# Nanobody edits against a DUF3237 domain-containing protein from Archangium

Target sequence: MTALPGALGSFEGMGLHPVGRFRIALGEVQTVGSVAQGQRRVSLITGGRVEGPFFTGEVLPGGSDWQLIRGDGVVEIDARFVVQLQEGGLLSVRNQGYRHGPPEVMAALARGEQVPAHAYYFCSVLWFEAPEGRLSWLGKTLVLATGTREGGEVRFEAAAMAHPGGASTKSLDLVRKPVDVPSPSGRGPG

Starting nanobody (numbered sequentially along the chain): QVQLAETGGGLVQPGGARTLSCAASESVLGLSAMGWYRQAPGKPRELVAEIIAELAIYYGDSLKGRFTISRDNAANTVNLQMNNLAPEDTALYYCNAKLWESDRIGEYWGQGTQVTVSS

Computed backbone of the complex, before any changes:
Amino acid sequence: MTALPGALGSFEGMGLHPVGRFRIALGEVQTVGSVAQGQRRVSLITGGRVEGPFFTGEVLPGGSDWQLIRGDGVVEIDARFVVQLQEGGLLSVRNQGYRHGPPEVMAALARGEQVPAHAYYFCSVLWFEAPEGRLSWLGKTLVLATGTREGGEVRFEAAAMAHPGGASTKSLDLVRKPVDVPSPSGRGPG
Amino acid sequence: QVQLAETGGGLVQPGGARTLSCAASESVLGLSAMGWYRQAPGKPRELVAEIIAELAIYYGDSLKGRFTISRDNAANTVNLQMNNLAPEDTALYYCNAKLWESDRIGEYWGQGTQVTVSS
């Protein structure tokens, strides 16, 4: 399959950077049943853990995933949970996405059976609210995730999307030009 | 695994300027974050500035406007330009790097370089 323009080299060309790995412990499923939009299920979140290059933390109990199973078989994911950061403070997370695949695969997932990760689609966008400070950039950065269902857990890996060519560190490359831009310390004009 | 070497510390007059440099033993483009922390005697270590991959730059609240962090991809360094220095900026400045790869995860520190602003 030919990649789209600007996607040569796949996601590397789009500037994706690891944010972390989430393990979300699932609890009771509360089945609302048939509603106007499809089949409504609320899957409770009882805990979990997040590890990544910028933060580590524990998923607090009390979150939930408000799933909608559409008439075409797609499961819409809409989860909210809070992470207790190891460094202190809380991180609000909303996870919105899609899960779908062949009916037998989806049925096996519903029974909690192990299914190969490539047998179904499970991708989402994470929306963060971080306290003012070191992690506040999460609240203004698009973060994508790919996930799997593994027994009583949902696991997903998340990556933040950098703007192509517009990184906030652009000045780093200016030092290479014949007329050097400042390397401030021991930097002389020149 | 990642080794960090700070240079550029020393004695400086109030109002003066100084640039710290941190050389990394691996490509700075492959690191999830690099930055500077400082610790003054009797005080906790505080984050001064951090370059977060290609995503963001963070500056500590009290330091905005006077300090600039930059990355030199060719020299494989991260630099901290400090302007209008004051005695309260006296501290041991540490370079820090974070690595997050499928087979390597770590946080690394340099030995620190002292900046002393004479009163």
């Amino acid at each position: 399959m030919t990649a789209l323009p600007g996607a040569l080299g796949s996601f590397e060309g789009m500037g994706l950077h690891p944010v972390g790995r989430f393990r979300i412990a699932l609890g009771e499923v509360q089945t609302v049943g048939s509603v106007a939009q499809g089949q409504r299920r609320v899957s409770l979140i009882t805990g979990g853990r997040v590890e990544g290059p910028f933060f580590t933390g524990e998923v607090l109990p009390g979150g939930s995933d408000w799933q909608l199973i559409r008439g075409d078989g797609v499961v819409e994911i809409d989860a909210r949970f809070v992470v207790q950061l190891q460094e202190g403070g809380l991180l609000s997370v909303r996870n919105q996405g899609y899960r779908h695949g062949p009916p037998e695969v989806m049925a096996a997932l519903a029974r909690g059976e192990q299914v190969p990760a490539h047998a179904y689609y499970f991708c989402s966008v994470l929306w963060f609210e971080a306290p003012e400070g070191r992690l506040s950039w999460l609240g203004k950065t698009l973060v994508l995730a790919t996930g799997t269902r593994e027994g009583g857990e949902v696991r997903f890996e998340a990556a933040a999307m950098a703007h192509p060519g517009g990184a906030s560190t652009k000045s780093l490359d200016l030092v290479r030009k014949p007329v050097d831009v400042p390397s401030p310390s021991g930097r002389g004009p020149g | 695994q990642v080794q960090l070497a700070e240079t550029g510390g020393g004695l400086v007059q109030p109002g003066g300027a100084r640039t710290l440099s941190c050389a990394a033993s691996e490509s700075v483009l492959g690191l999830s974050a690099m930055g500077w922390y400082r610790q003054a005697p009797g005080k906790p270590r505080e984050l001064v500035a951090e370059i977060i991959a290609e995503l963001a730059i963070y500056y500590g609240d009290s330091l905005k406007g006077r300090f600039t962090i930059s990355r030199d991809n060719a020299a494989n360094t991260v630099n901290l330009q400090m302007n209008n220095l004051a005695p309260e900026d006296t501290a041991l400045y540490y370079c820090n790097a974070k690595l997050w790869e499928s087979d390597r995860i770590g946080e690394y520190w340099g030995q620190g370089t002292q900046v002393t602003v004479s009163s």

All structures and outcomes here are computed predictions, not laboratory measurements.

## Step 1: Glu54Val + Ile57Phe

Predicted binding after Glu54Val + Ile57Phe was sharply reduced, and the starting design stayed the running best. In the binder's CDR2, Glu54 had rested against target His17 and Ala167, while Ile57 had no stable contact. The variant could not be placed reliably, leaving open whether lost polarity or added bulk mattered more.

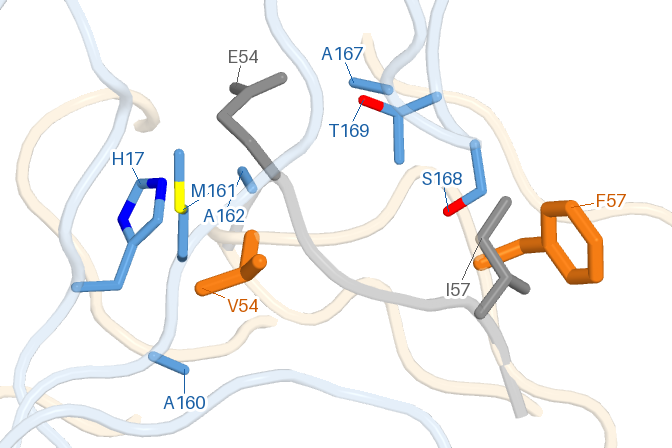
Glu54Val + Ile57Phe laid onto the earlier pose near target His17 and Ala167, with old side chains gray, new ones orange and target residues blue. Throughout, dashed lines are the polar contacts of just the one model drawn; a bond that most other predictions lack is treated as absent in the text.

## Step 2: Ile51Phe + Ile52Thr + Tyr58Gln

For Ile51Phe + Ile52Thr + Tyr58Gln, the prediction was a large loss relative to the running best, which stood. In CDR2, Ile51 had grazed target Leu172, Ile52 had contacted target Phe54 and Trp137, and Tyr58 had covered target Gly133 and Arg134. No dependable pose emerged. Smaller, more polar residues at 52 and 58 may have given up too much packing surface.

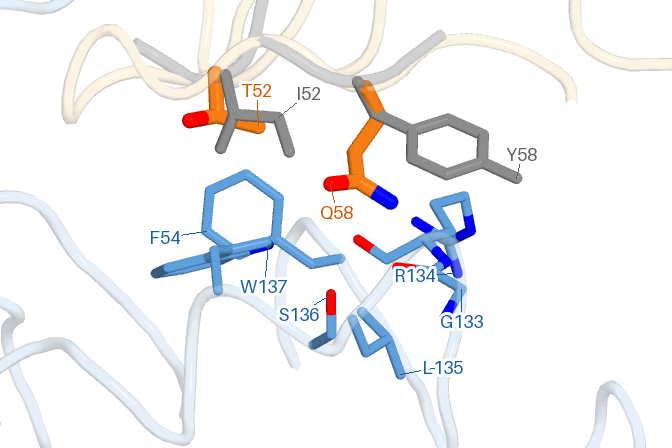
Ile52Thr and Tyr58Gln laid onto the earlier pose near target Phe54, Gly133, Arg134 and Trp137.

## Step 3: Leu55Phe + Lys98Arg + Ile105Val

The Leu55Phe + Lys98Arg + Ile105Val variant was predicted to bind better and became the running best. As the pose shifted, CDR2 Phe55 kept leucine's contacts with target His17, Trp137, Ala160 and Ala162 and added Thr141 and Met161, suggesting that the ring filled this largely nonpolar site more fully. In CDR3, Lys98 had only brushed target Pro53, whereas Arg98 hydrogen-bonded to its backbone, despite lying near the like-charged target Arg134. Neither residue at binder position 105 made steady contact. No single edit could be credited.

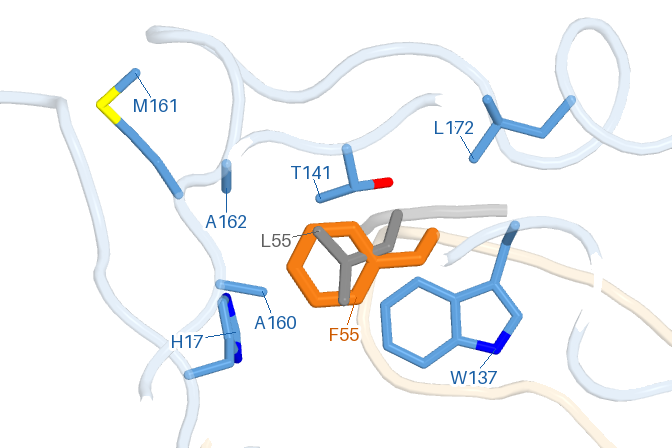
Leu55Phe among target His17, Trp137, Thr141, Ala160, Met161 and Ala162.

## Step 4: Ser32Thr + Tyr58Asp + Trp100Tyr

Ser32Thr + Tyr58Asp + Trp100Tyr was expected to bind far less well than the running best and was set aside. CDR1 Ser32 had touched target Pro53 and Phe54, and CDR3 Trp100 had spanned target Pro18, Arg21 and Glu51 to Pro53. The variant's placement was uncertain. Shrinking Trp100 while removing the Tyr58 ring plausibly weakened two patches at once.

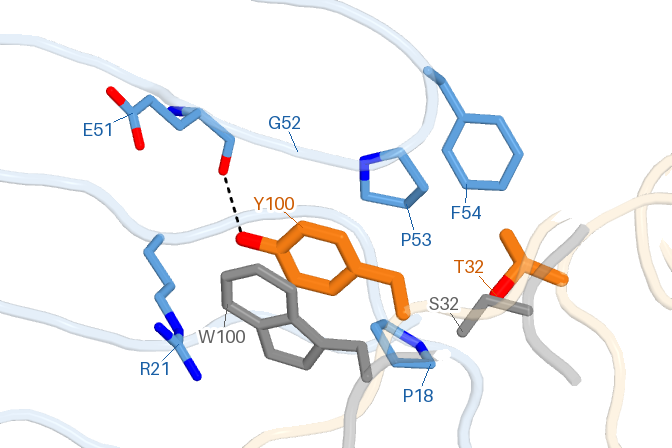
Ser32Thr and Trp100Tyr near target Pro18, Arg21, Pro53 and Phe54.

## Step 5: Asp103Gly

With Asp103Gly, modelled affinity climbed, giving a new running best. CDR3 Asp103 had no lasting contact, whereas the Gly103 backbone hydrogen-bonded to target Arg21. Binder Ala53, Trp100 and Val105 also gained contacts with target Phe54, Gly20 and Gly52, respectively. Glycine, flexible and lacking a side chain, probably let the loop settle closer to the target.

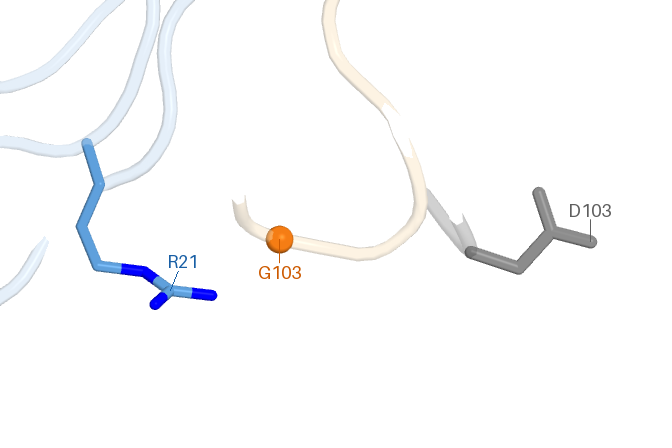
Asp103Gly beside target Arg21, with the old binder laid onto the new pose.

## Step 6: Met34Ile + Phe55Leu

Predicted binding after Met34Ile + Phe55Leu was reduced, so neither edit was kept. CDR1 position 34 had no steady target contact in either form. Leu55 no longer reached target Thr141 and Met161, and the shifted pose lost the Gly103 hydrogen bond and contacts from binder Ala53 and Glu54. Poorer filling at 55 was a plausible, though not isolated, cause.

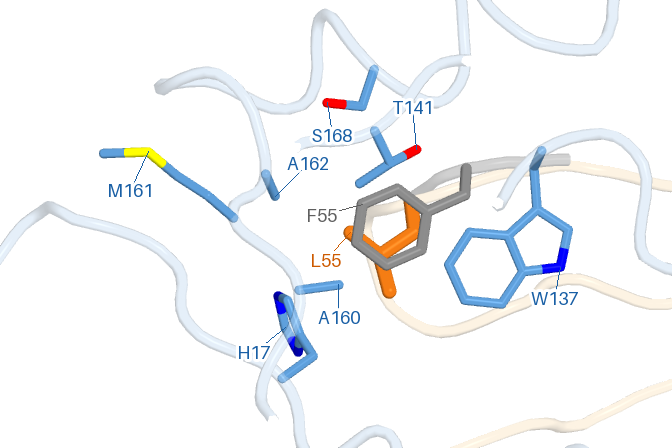
Phe55Leu among target His17, Trp137, Thr141 and Met161.

## Step 7: Tyr58Arg

For Tyr58Arg, the computed result was a large loss, and the running best held. Tyrosine had lain against target Gly133 and Arg134; arginine touched only Arg134, bringing two positive charges together. The pose moved, breaking binder Glu50's salt bridge to target Arg134, Arg98's hydrogen bond and Ala53's contact with target Phe54. Repulsion likely compounded the loss of tyrosine's fit.

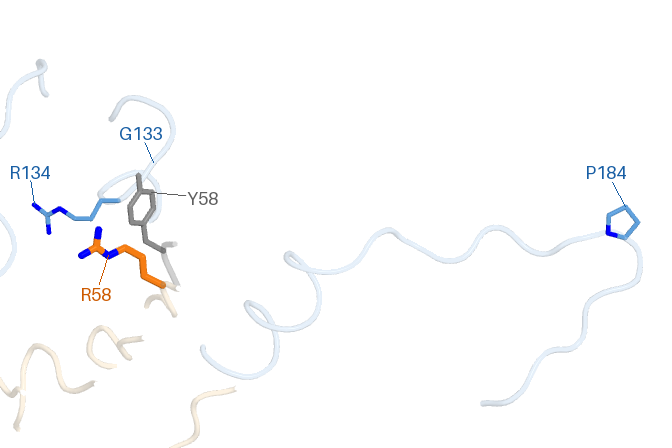
Tyr58Arg beside target Gly133 and Arg134.

## Step 8: Ile57Val + Tyr59Asp

The Ile57Val + Tyr59Asp variant was predicted to bind much worse and was dropped. These CDR2 positions had contacted target Leu172 and Pro178, respectively. Afterwards, Val57 met target Arg134 and Asp59 only skimmed target Lys177. Binder Phe55 left target His17 and Ala160 and picked up Leu172, suggesting that smaller side chains at the edge let the loop slide out of register.

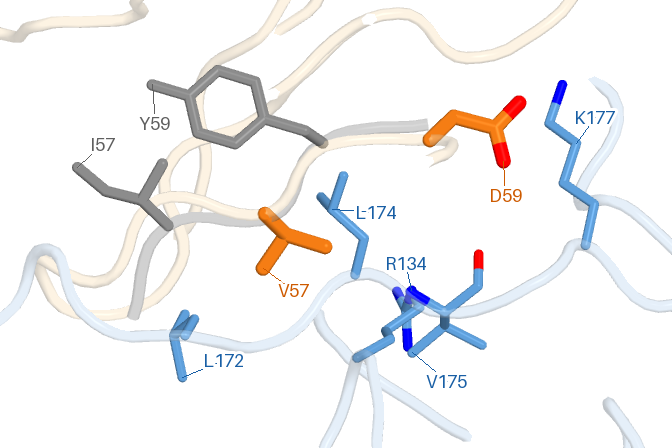
Ile57Val + Tyr59Asp near target Arg134, Leu172 and Lys177, with the old binder laid onto the new pose.

## Step 9: Glu50Asp + Phe55Tyr + Tyr58Trp

Glu50Asp + Phe55Tyr + Tyr58Trp was expected to bind far more weakly than the running best and went no further. CDR2 Asp50 preserved the salt bridge to target Arg134. Tyr55 hydrogen-bonded to the backbone of target Ala160 and Met161 but no longer packed against Met161 or Ala162, and Trp58 lost target Gly133. Binder Arg98 lost its hydrogen bond, and Trp100 left target Glu51 and Pro53. The new polar bonds apparently did not offset the altered fit.

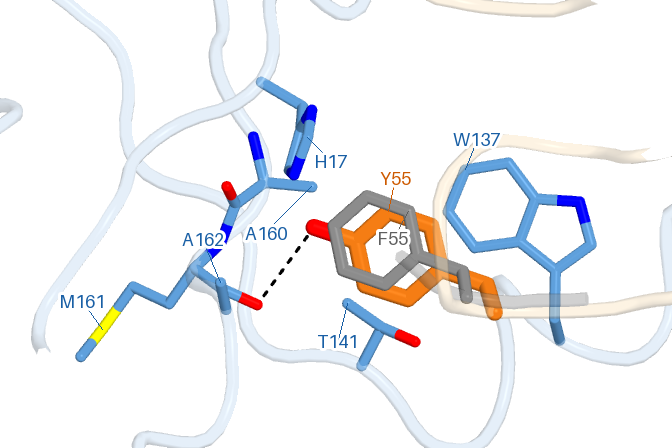
Phe55Tyr among target His17, Trp137, Ala160, Met161 and Ala162.

## Step 10: Ala56Trp + Gly103Ile

With Ala56Trp + Gly103Ile, modelled affinity fell steeply, and both edits were discarded. CDR2 Ala56 had sat against target Trp137, and Gly103 had bonded to target Arg21. No credible pose was found. Either bulky replacement could have obstructed a close approach.

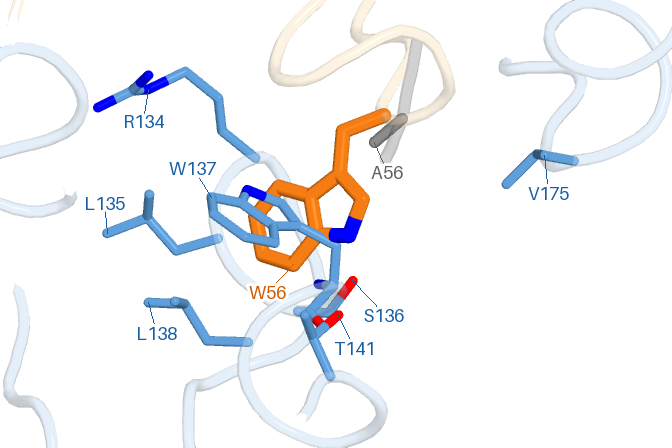
Ala56Trp laid onto the earlier pose near target Arg134 and Trp137.

## Step 11: Ile52Tyr + Ala56Gln

Predicted binding after Ile52Tyr + Ala56Gln was essentially unchanged, and the running best was retained. Tyr52 kept target Phe54 but traded Trp137 for packing and a hydrogen bond with Arg134. Gln56 still touched target Trp137 and added hydrogen bonds to its backbone and that of Gly133. Binder Glu50's salt bridge disappeared, perhaps cancelling these gains.

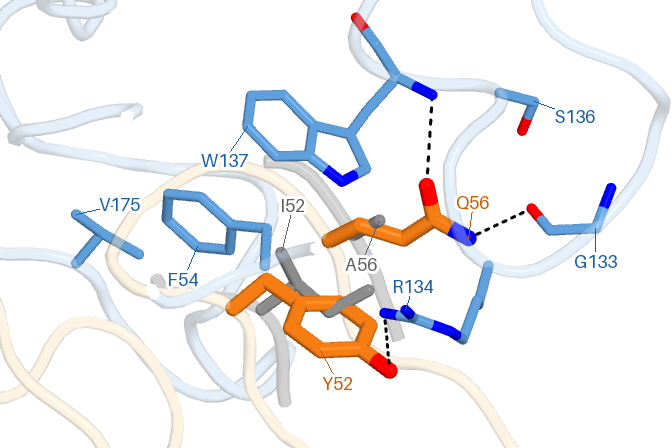
Ile52Tyr + Ala56Gln near target Phe54, Gly133, Arg134 and Trp137.

## Step 12: Ile52Asn + Phe55Met

For Ile52Asn + Phe55Met, the prediction was a large loss, leaving the running best in place. Both original residues had packed against target Trp137, and the variant had no well-defined pose. Polar asparagine and flexible methionine probably matched this aromatic surface poorly, though their effects were not separated.

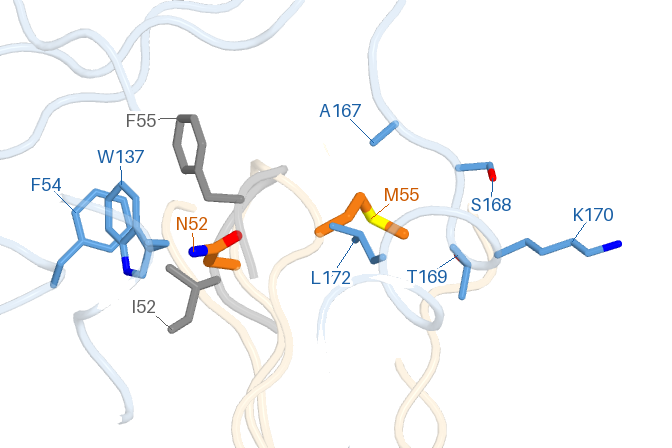
Ile52Asn + Phe55Met laid onto the earlier pose near target Phe54 and Trp137.

## Step 13: Ile51Leu + Tyr59Leu + Arg98Gly

The Ile51Leu + Tyr59Leu + Arg98Gly variant was predicted to bind much worse and was not kept. Binder Ile51 had lightly touched target Leu172, Tyr59 had met target Pro178, and Arg98 had bonded to target Pro53. The complex could not be modelled with confidence. Glycine removed the arginine's hydrogen-bonding group, but the CDR2 edits may also have contributed.

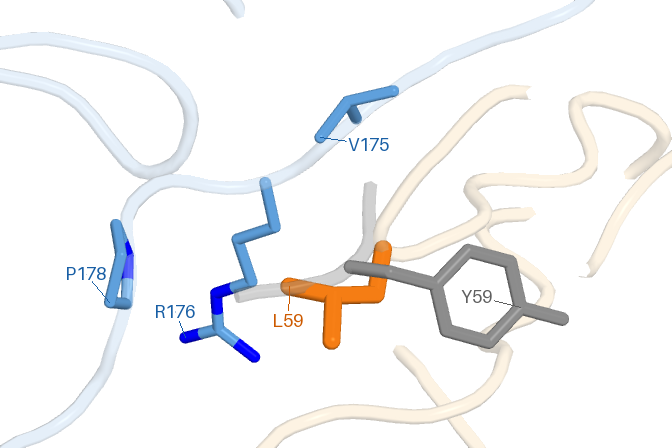
Tyr59Leu near target Val175, Arg176 and Pro178.

## Step 14: Phe55Tyr + Gly103Ser

Phe55Tyr + Gly103Ser was expected to fall far below the running best in affinity and was abandoned. Tyr55 hydrogen-bonded to target His17 and the Ala160 backbone but lost Ala162. Ser103 made no steady contact, and the three packing contacts gained in step 5 vanished. This was consistent with even a small side chain at 103 hindering CDR3, although Tyr55 might share responsibility.

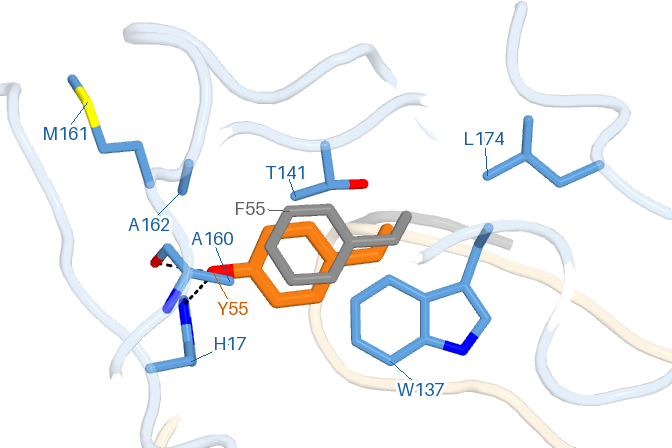
Phe55Tyr among target His17, Trp137, Ala160 and Ala162.

## Step 15: Glu50Arg + Gly103Leu

With Glu50Arg + Gly103Leu, modelled affinity dropped sharply, and the running best stood. No reliable pose was obtained. Reversing the charge at binder position 50 would turn attraction to target Arg134 into repulsion, while leucine may have crowded the approach to target Arg21.

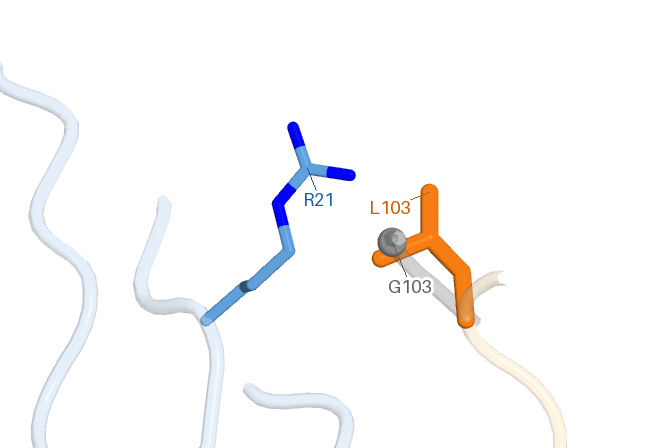
Gly103Leu beside target Arg21.

## Step 16: Phe55Leu + Arg98Lys

Predicted binding after Phe55Leu + Arg98Lys was reduced, so these reversions were not adopted. Leu55 again missed target Thr141 and Met161, and Lys98 grazed target Pro53 without a hydrogen bond. Binder Ala53 and Glu54 each lost a contact, while framework Leu47 gained one with target Arg134. The result supported Phe55 and Arg98 as a pair.

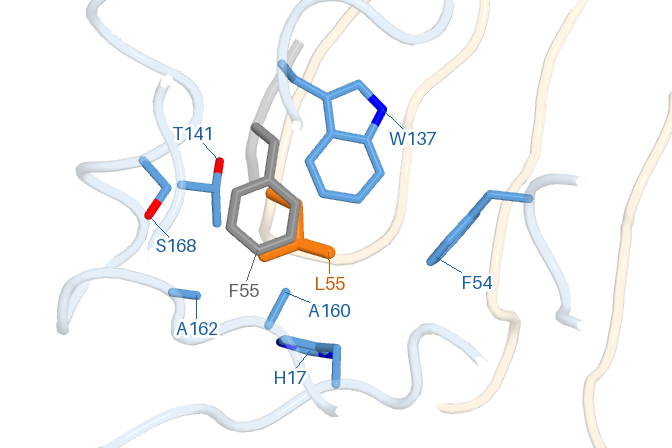
Phe55Leu among target His17, Trp137, Thr141, Ala160 and Ala162.

## Step 17: Ser32Glu + Met34Val

For Ser32Glu + Met34Val, the computed result was a gain, and the variant became the running best. Glu32 kept serine's contacts with target Pro53 and Phe54, extended to Pro18 and His17, and hydrogen-bonded to the histidine. Val34, like methionine, made no steady contact. Binder Arg98 gained packing against target Pro53, while Trp100 lost target Glu51 and Pro53. Glutamate's reach and carboxylate offered a plausible explanation, but an indirect effect of Val34 remained possible.

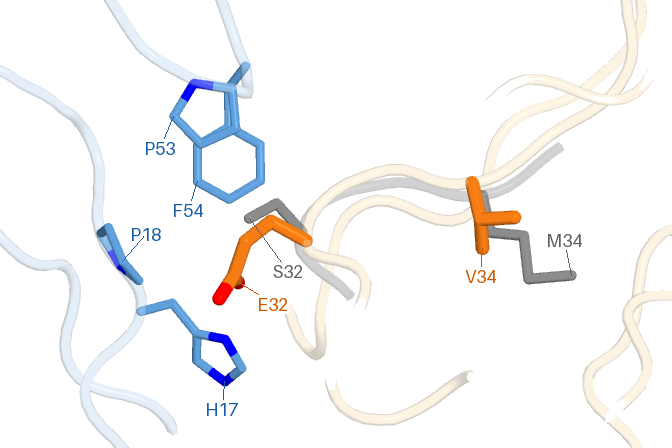
Ser32Glu + Met34Val near target His17, Pro18, Pro53 and Phe54.

## Step 18: Ile52Val + Tyr59Phe

The Ile52Val + Tyr59Phe variant was predicted to bind much worse and was dropped. Binder Ile52 now touched target Phe54, Arg134 and Trp137, and the shorter valine missed Arg134. Tyr59's faint contact with target Val175 was absent with phenylalanine. The pose shifted, but these small contact changes did not readily explain so large a loss.

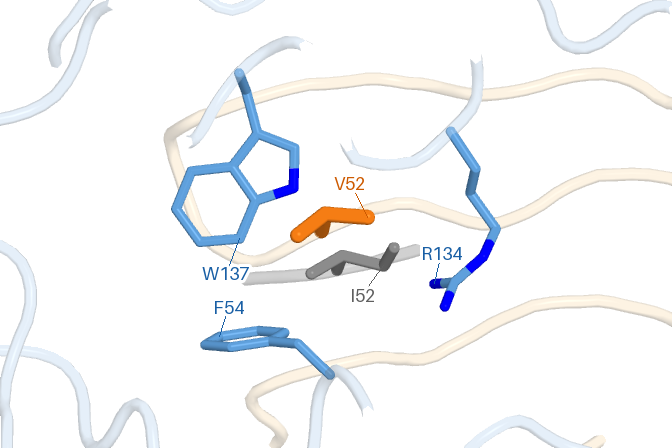
Ile52Val beside target Phe54, Arg134 and Trp137.

## Final design and target preferences

The best design, from step 17, carried Ser32Glu + Met34Val + Leu55Phe + Lys98Arg + Asp103Gly + Ile105Val. It had a confidently modelled interface and was predicted to bind far better than the start.

Final sequence: QVQLAETGGGLVQPGGARTLSCAASESVLGLEAVGWYRQAPGKPRELVAEIIAEFAIYYGDSLKGRFTISRDNAANTVNLQMNNLAPEDTALYYCNARLWESGRVGEYWGQGTQVTVSS

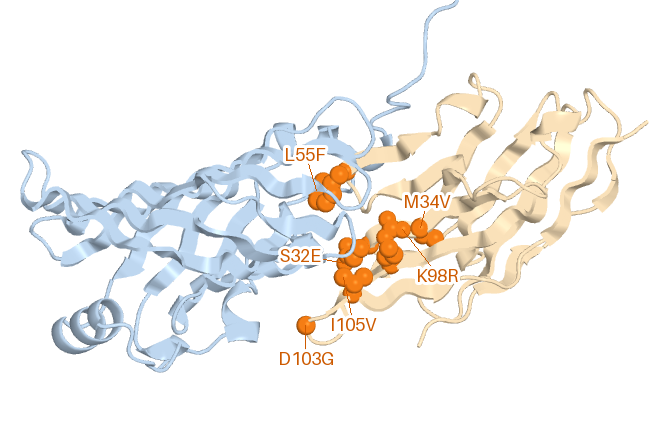
The final complex, with the target pale blue, the binder pale orange and side chains differing from the start as orange spheres.

The predictions favored a nonpolar CDR2 core: Phe55 between target His17, Trp137 and the strand bearing Ala160 and Met161, supported by Ile52, Ala53 and Ala56. Binder Tyr58 and the acidic Glu50 complemented target Arg134, while Glu32 and Glu54 hydrogen-bonded to target His17. In CDR3, the favored arrangement was Arg98 bonding to the target Pro53 backbone, the broad Trp100 ring across target Pro18, Gly20, Arg21 and Gly52, and side-chain-free Gly103 at target Arg21.

The predictions argued against positive charge at binder positions 50 and 58, side chains at 103, replacing Phe55 or Tyr58, and smaller residues at 52. Only Asp103Gly and Tyr58Arg were tested alone, so the other preferences rested on combined edits. Extra hydrogen bonds brought no predicted gain when existing packing or the salt bridge to target Arg134 was sacrificed.